Student: Which surface of the target does the binder cover?

Tutor: A patch of helices, strands and loops on a GCN5-related N-acetyltransferase from Tistrella mobilis, including one helix with both oily and charged side chains. The poses and binding changes we discuss come from a model's assessment of each variant's interface, so all are computed, not measured.

Student: Here are the sequences, the second an 81-residue helical minibinder.

Target: MLAGRLDGRLVASVMAGHDGHRGWLYYVAVDPTCRQQGLGTDIVTAGEDWLRRHGVRKVLLMIRETNTAVKAFYEKVGYQAVPRVVMEKWVSGETGHTNEPA

Starting design: SEAVEDFEEFGEYLIEFAKGLPPERRRAFYRGMHSIYQEMADEFREMAEQSTDPEGRRLYEELARLAERFAERFQELLLNQ

In silico complex, binder last:
């Protein structure tokens, strides 16, 4: 994703998903160089409204630990950081796969 | 497929959501959505080109066409303000 490589610029990519009880927002970020508070807030509100219409009562998202600007944005619009361990596994190859440079 | 239907439904919802915004915010929303859907279309197209699975390629091609259609719709909405 080329837009995601421009450091200091958050690319807003709007996708929402749900399982009928919890909802997820993906790549919902505001371009910090524009400081367009209204666009980011409107995108989040629209996503929350759509998820609520599908029975969702709690919305989750993930942010890289080092992205303090995005974290601050979501806190300002009412999200809370909660301590959780995220566990992942690549299921298309060998267990324990490591992709390290030489 | 269900993923394609959800993608289309959410896009249509964004169009309706924007109608409730004040005019200046609505224009900014249309402009932002045009840019976002353009970028998503490019990403889906790249995923389709790299796919070796015929059904996966067709899925990404369909999502790319939908994203392009929404990008065009938001641009038209912006220009008709």
């Amino acid at each position: 994703m080329l837009a995601g490589r421009l450091d200091g610029r958050l690319v807003a990519s709007v996708m929402a998903g749900h399982d009928g009880h919890r909802g997820w927002l993906y790549y919902v970020a505001v371009d910090p160089t524009c400081r367009q508070q209204g666009l980011g807030t409107d995108i989040v509100t629209a996503g929350e409204d759509w998820l609520r219409r599908h029975g969702v009562r709690k919305v989750l998202l993930m942010i890289r630990e080092t992205n303090t600007a995005v974290k601050a944005f979501y806190e300002k619009v009412g999200y809370q950081a909660v301590p959780r361990v995220v566990m992942e596994k690549w299921v298309s190859g060998e267990t324990g796969h490591t992709n390290e440079p030489a | 497929s269900e993923a394609v239907e959800d993608f289309e439904e959410f896009g249509e919802y964004l169009i309706e959501f924007a109608k409730g915004l004040p005019p200046e915010r609505r224009r900014a929303f249309y402009r932002g959505m045009h840019s976002i859907y353009q970028e998503m279309a490019d990403e889906f197209r790249e995923m389709a080109e790299q796919s070796t699975d015929p059904e996966g390629r067709r899925l990404y091609e369909e999502l790319a066409r939908l994203a392009e259609r929404f990008a065009e719709r938001f641009q038209e909405l912006l220009l008709n303000q």

The first trial makes three binder mutations: E9F, F10M and I36F. E9 touches target W50 and hydrogen-bonds to H54, F10 rests against target V14, G47 and W50, and I36 meets target A12. Will they strengthen binding?

Tutor: No, predicted binding is far weaker, with no reliable pose. Losing both a hydrogen bond and a well-seated ring may be costly, but the three effects cannot be separated.

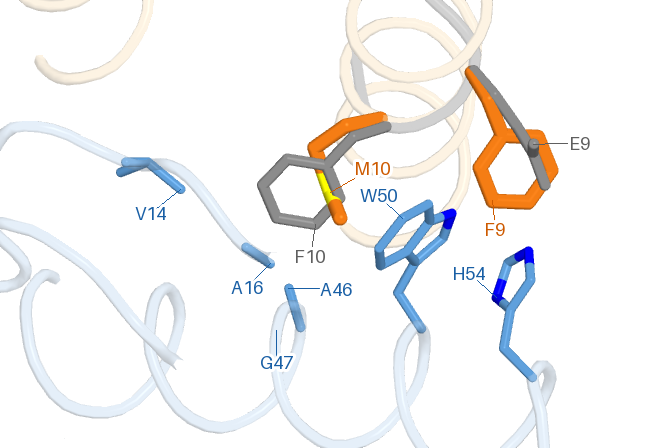
F10M and E9F overlaid on the earlier pose near target V14, W50 and H54, with old side chains gray, new ones orange and target residues blue. These views use one predicted model apiece and draw its polar contacts as dashes; the text counts only contacts that most of the models share.

Student: Next come E9D, F17L and R25L. F17 lies against target D42, T45 and A46, and R25 forms a salt bridge with that D42. Which ranks higher, this variant or the starting design?

Tutor: The starting design is predicted to bind far more strongly, and the variant's placement is uncertain. Leucine cannot form the salt bridge, and shorter side chains at 9 and 17 may not reach their partners.

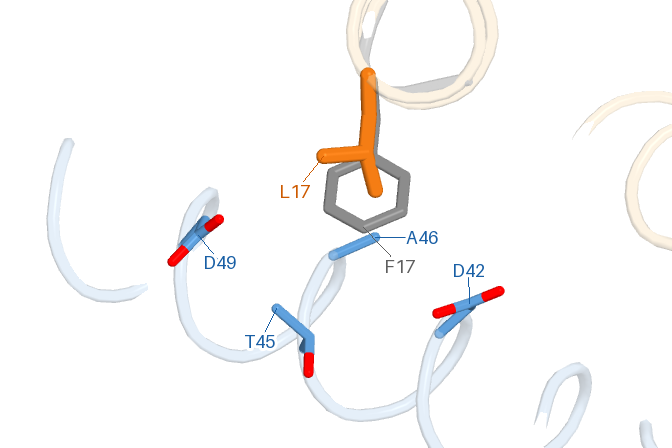
F17L overlaid on the earlier pose near target D42, T45 and A46.

Student: Does pairing F10L with R25L, replacing the ring beside target W50 and the partner of target D42, compromise binding?

Tutor: Yes, severely in the prediction, which finds no dependable pose. Leucine is oily but lacks both a flat face and a charge, and either loss could matter.

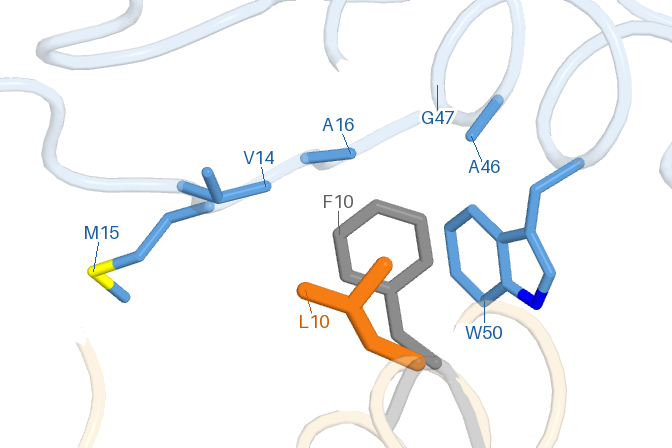
F10L overlaid on the earlier pose near target V14, G47 and W50.

Student: Take L21M, I36E and E39D. L21 touches target D42, I36 touches target A12, and E39 grazes target V11. Their effect?

Tutor: Negative: predicted binding is plainly weaker and the pose uncertain. One possibility is that a charge at 36 sits poorly against the target's small nonpolar side chains.

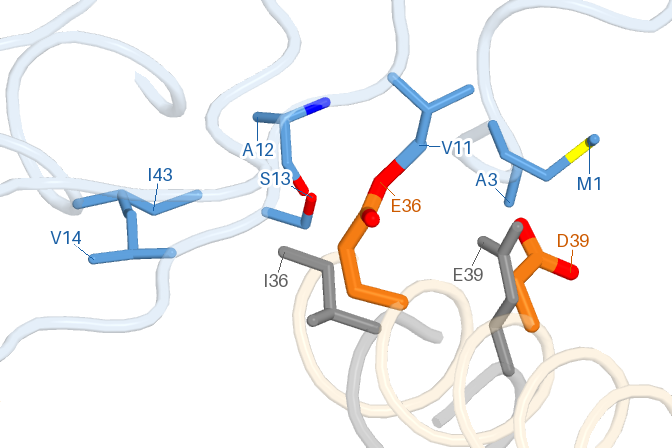
I36E and E39D near target V11, A12 and V14.

Student: Will R25H and E39I, changing the salt bridge to target D42 and the light contact with V11, tighten binding?

Tutor: No, it is expected to be much weaker, without a trustworthy pose. Histidine is shorter than arginine and mostly uncharged, so probably a poor partner for aspartate, though E39I may contribute.

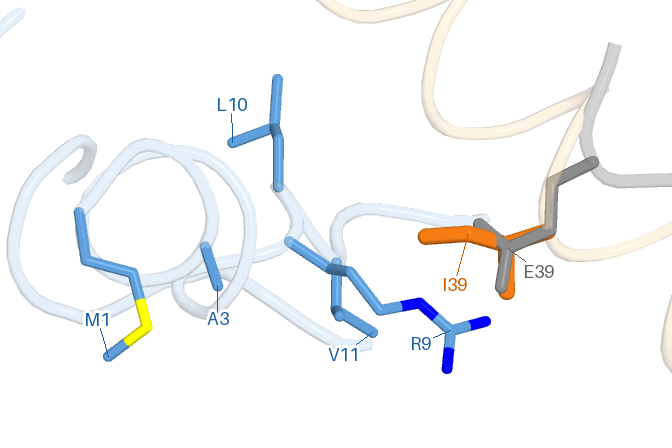
E39I near target R9, L10 and V11.

Student: How do I36F and E43V rank against the starting design? The old residues contact target A12 and M1, respectively.

Tutor: The starting design comes out far ahead in predicted binding, and the variant cannot be placed reliably. A ring at 36 might crowd the target's strand, but it is never tried alone.

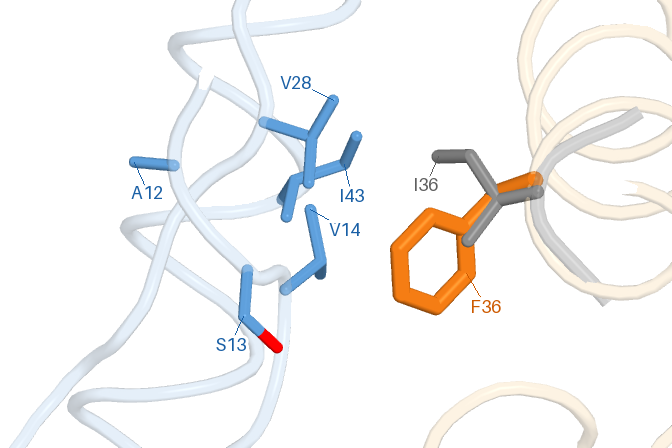
I36F near target A12, S13 and V14.

Student: Now D6Q and F17W. D6 only brushes target W50, while F17 covers target D42, T45 and A46. Do they compromise binding?

Tutor: No, they are a predicted improvement, and this becomes the current lead. Q6 lies against W50 and hydrogen-bonds to the backbone of target H18, while W17 keeps the old ring's partners. Binder F10 gains target A16, and binder L14 and M33 reach target V14, although Y13 loses target A46 and L21 loosens from target D42. Glutamine's reach and tryptophan's breadth could both help.

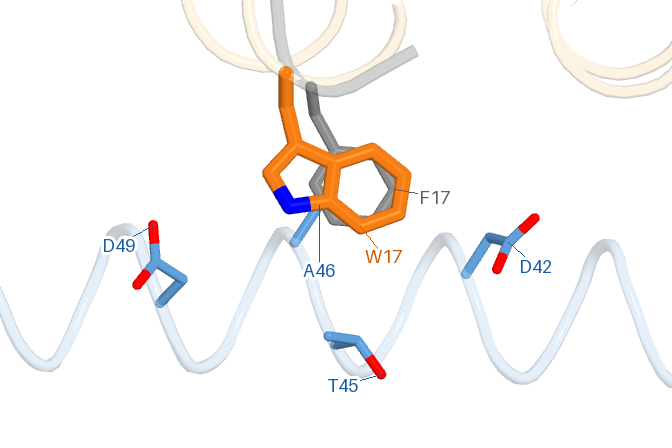
F17W near target D42, T45, A46 and D49.

Student: What is the effect of Y13V, R25S and E39K? Y13 hydrogen-bonds to target D49 and R53 and touches W50, R25 pairs with target D42, and E39 now touches target V11.

Tutor: Strongly negative, the model predicts, and no pose is dependable. Valine presumably covers much less of the helix than a ring, and serine cannot keep the salt bridge.

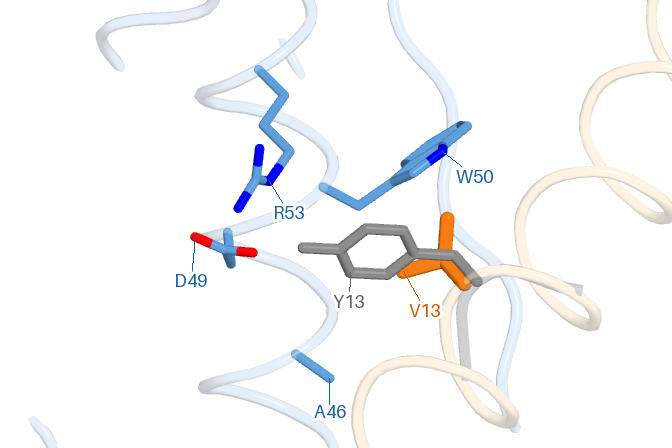
Y13V overlaid on the earlier pose near target D49, W50 and R53.

Student: Will F10H, Y13L and Y60M strengthen the grip? F10 and Y13 both contact target W50, while Y60 just grazes target M1.

Tutor: No, computed binding falls sharply and the placement is unclear. Histidine brings polarity to a largely nonpolar spot and leucine removes the neighboring ring, which together may undo the fit around W50.

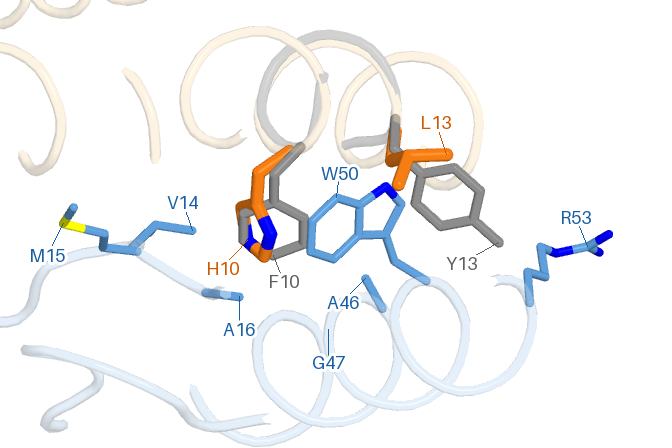
F10H and Y13L overlaid on the earlier pose near target V14, W50 and R53.

Student: Rank M47W with Q50E against the current lead. M47 touches target M1 and L2, and Q50 has no lasting contact.

Tutor: The current lead is predicted to bind more strongly. W47 keeps L2 but loses M1, and E50 makes no steady contact, though binder F44 gains target M15. Flexible methionine may fit better than a rigid ring, but the added charge could also matter.

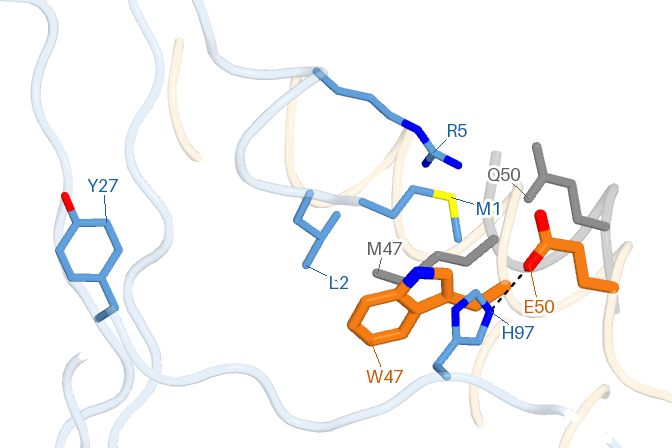
M47W and Q50E near target M1, L2 and R5.

Student: A28 skims target L39, and G56 has no steady partner. Do A28I and G56E compromise binding?

Tutor: No, the prediction roughly matches the current lead, which stays. I28 still only skims L39 and E56 finds no partner, while binder I36 loses target S13. Both mutations seem too peripheral to add much.

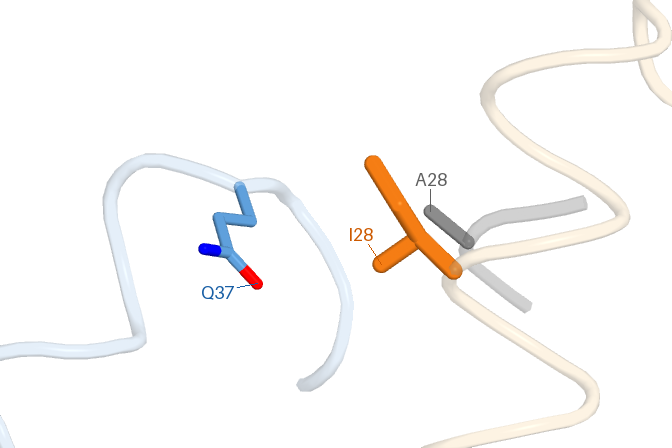
A28I near target Q37.

Student: Next are Y13F, D42R and E43Q. Y13 lies against target D49, W50 and R53, hydrogen-bonding to the two charged ones. The binder's own D42 and E43 have no steady contacts here. In a word?

Tutor: Positive, by prediction, so all three join the current lead. F13 keeps those neighbors without the hydrogen bonds, suggesting that the ring matters more than the hydroxyl. Q43 brushes target V11, and binder W17 gains target D49. R42 has no steady partner, but a less negative binder might suit the target's nearby aspartates. No single mutation can take the credit.

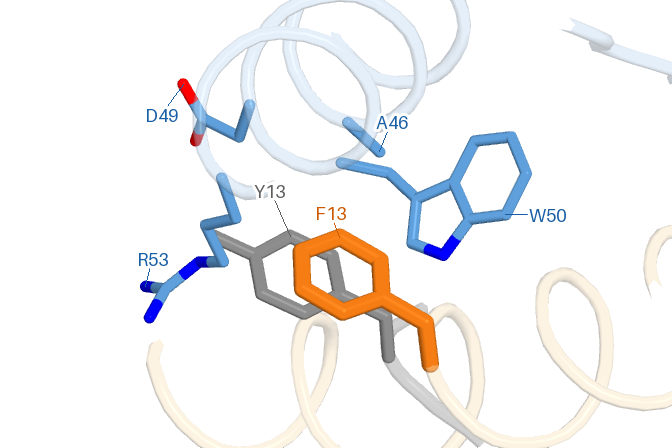
Y13F near target D49, W50 and R53.

Student: Will E9K, L21Y and A28G improve binding? E9 touches target W50 and bonds to H54, while L21 and A28 lightly touch target D42 and L39.

Tutor: No, modelled binding is far weaker. K9 loses the hydrogen bond and hardly meets W50, Y21 and G28 lack steady contacts, and binder I36 loses target S13. Lysine cannot accept a hydrogen bond as glutamate does, and glycine may also destabilize the binder's helix.

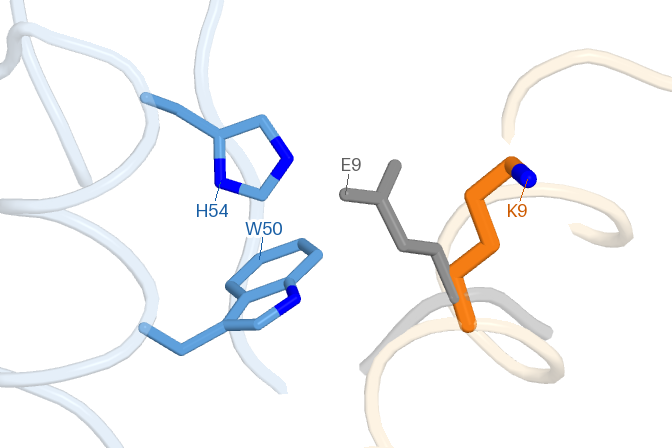
E9K near target W50 and H54.

Student: How do L14A and F29Q compare with the current lead? L14 grazes target V14 and A46, and F29 nestles against target L39, D42 and I43.

Tutor: The current lead is far stronger in the prediction, and the variant has no convincing pose. Both mutations remove oily bulk, probably leaving that patch poorly covered and perhaps loosening the binder's core.

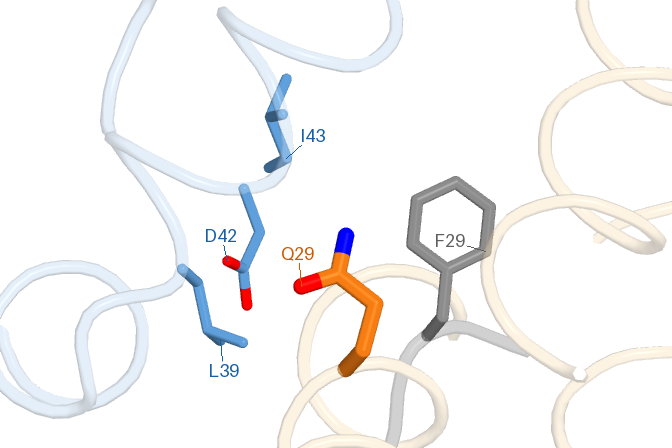
F29Q near target L39, D42 and I43.

Student: Do G32E and E39V compromise binding? G32 brushes target L39, and binder E39 currently has no steady contact.

Tutor: No, predicted binding improves, and both enter the current lead. The pose shifts: E32 hydrogen-bonds to the backbone of target V30 and lies against L39, while V39 meets target A12. Binder F29 gains target A46, and I36 gains target Y27. A new polar anchor and a small oily contact may both contribute.

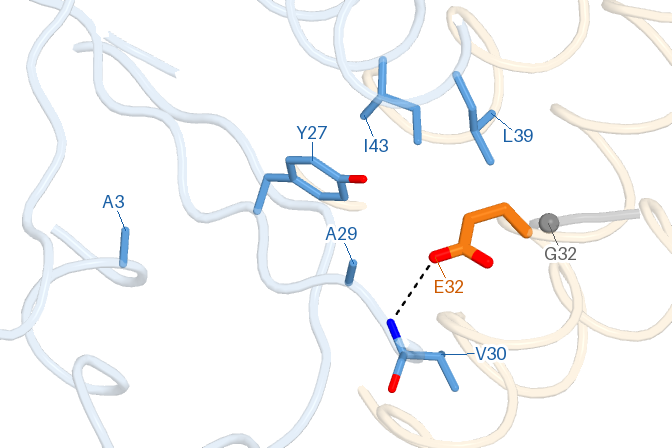
G32E near target A29, V30 and L39.

Student: What is the effect of F13H and M40I? F13 covers target D49, W50 and R53, and M40 stretches along target S13, V14 and M15.

Tutor: Predicted to be strongly negative. H13 hydrogen-bonds to target D49 and the backbone of A46 but loses R53, and binder W17 loses a hydrogen bond to D49. I40 keeps only S13. The new bonds apparently cannot make up for the lost coverage, whichever mutation costs more.

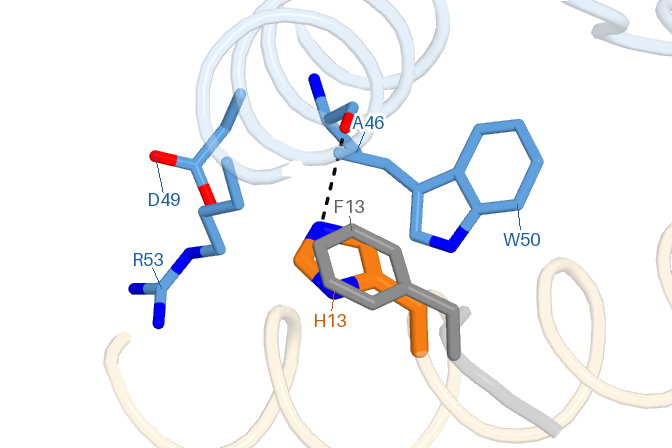
F13H near target A46, D49, W50 and R53.

Student: Will Q6N and E32I make binding stronger? Q6 touches target W50 and bonds to the H18 backbone, while E32 touches target L39 and bonds to the V30 backbone.

Tutor: No, it is predicted to be far weaker, and both backbone bonds disappear. N6 keeps W50 but is probably too short to reach H18. I32 has no polar group and only grazes target C34, L39 and I43. Binder A28 gains target L39, but F29 loses target A46, and I36 loses target S13 and Y27.

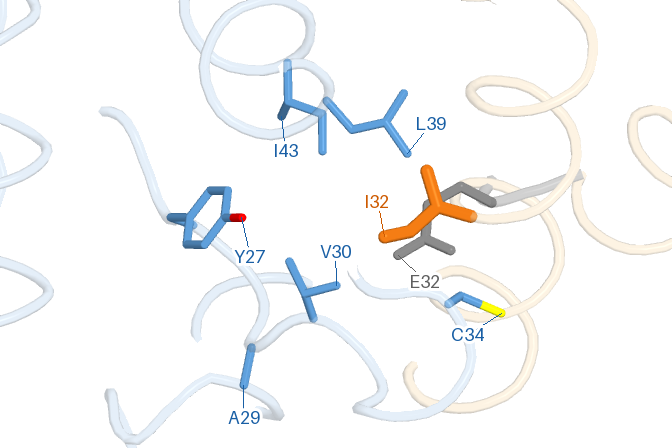
E32I near target V30, C34, L39 and I43.

Student: So which design is best overall?

Tutor: The one carrying D6Q, Y13F, F17W, G32E, E39V, D42R and E43Q. It has a confidently modelled interface and far stronger predicted binding than the start.

Final design: SEAVEQFEEFGEFLIEWAKGLPPERRRAFYREMHSIYQVMARQFREMAEQSTDPEGRRLYEELARLAERFAERFQELLLNQ

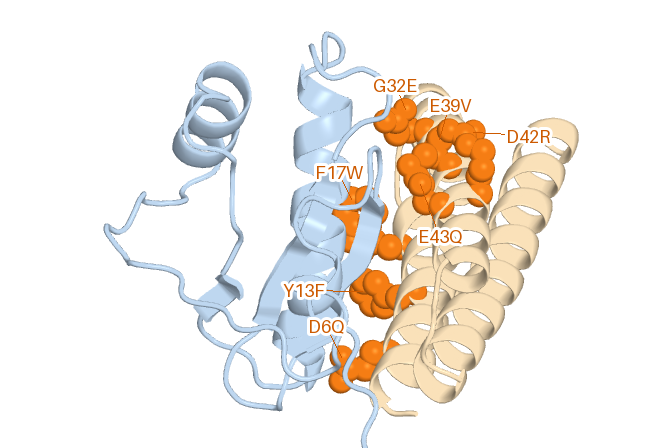
The final complex, with the target pale blue, the binder pale orange and side chains that differ from the start as orange spheres.

Student: What does this target want from a binder?

Tutor: The predictions favor large aromatic side chains along the target's helix: binder F10 and F13 around W50, W17 over T45 and A46, and F29 against L39 and I43. They favor nonpolar side chains at binder 36, 39 and 40, namely isoleucine, valine and methionine, along target A12 to M15, with methionine also at 47.

Around these sit polar residues with enough reach: binder Q6 and E32 to the backbone of target H18 and V30, E9 to target H54, and R25 to target D42.

The predictions argue against shrinking the rings or replacing them with histidine or glutamine, removing those polar links, and putting a charge or a ring at 36. Since the mutations always come in groups, each preference remains an inference.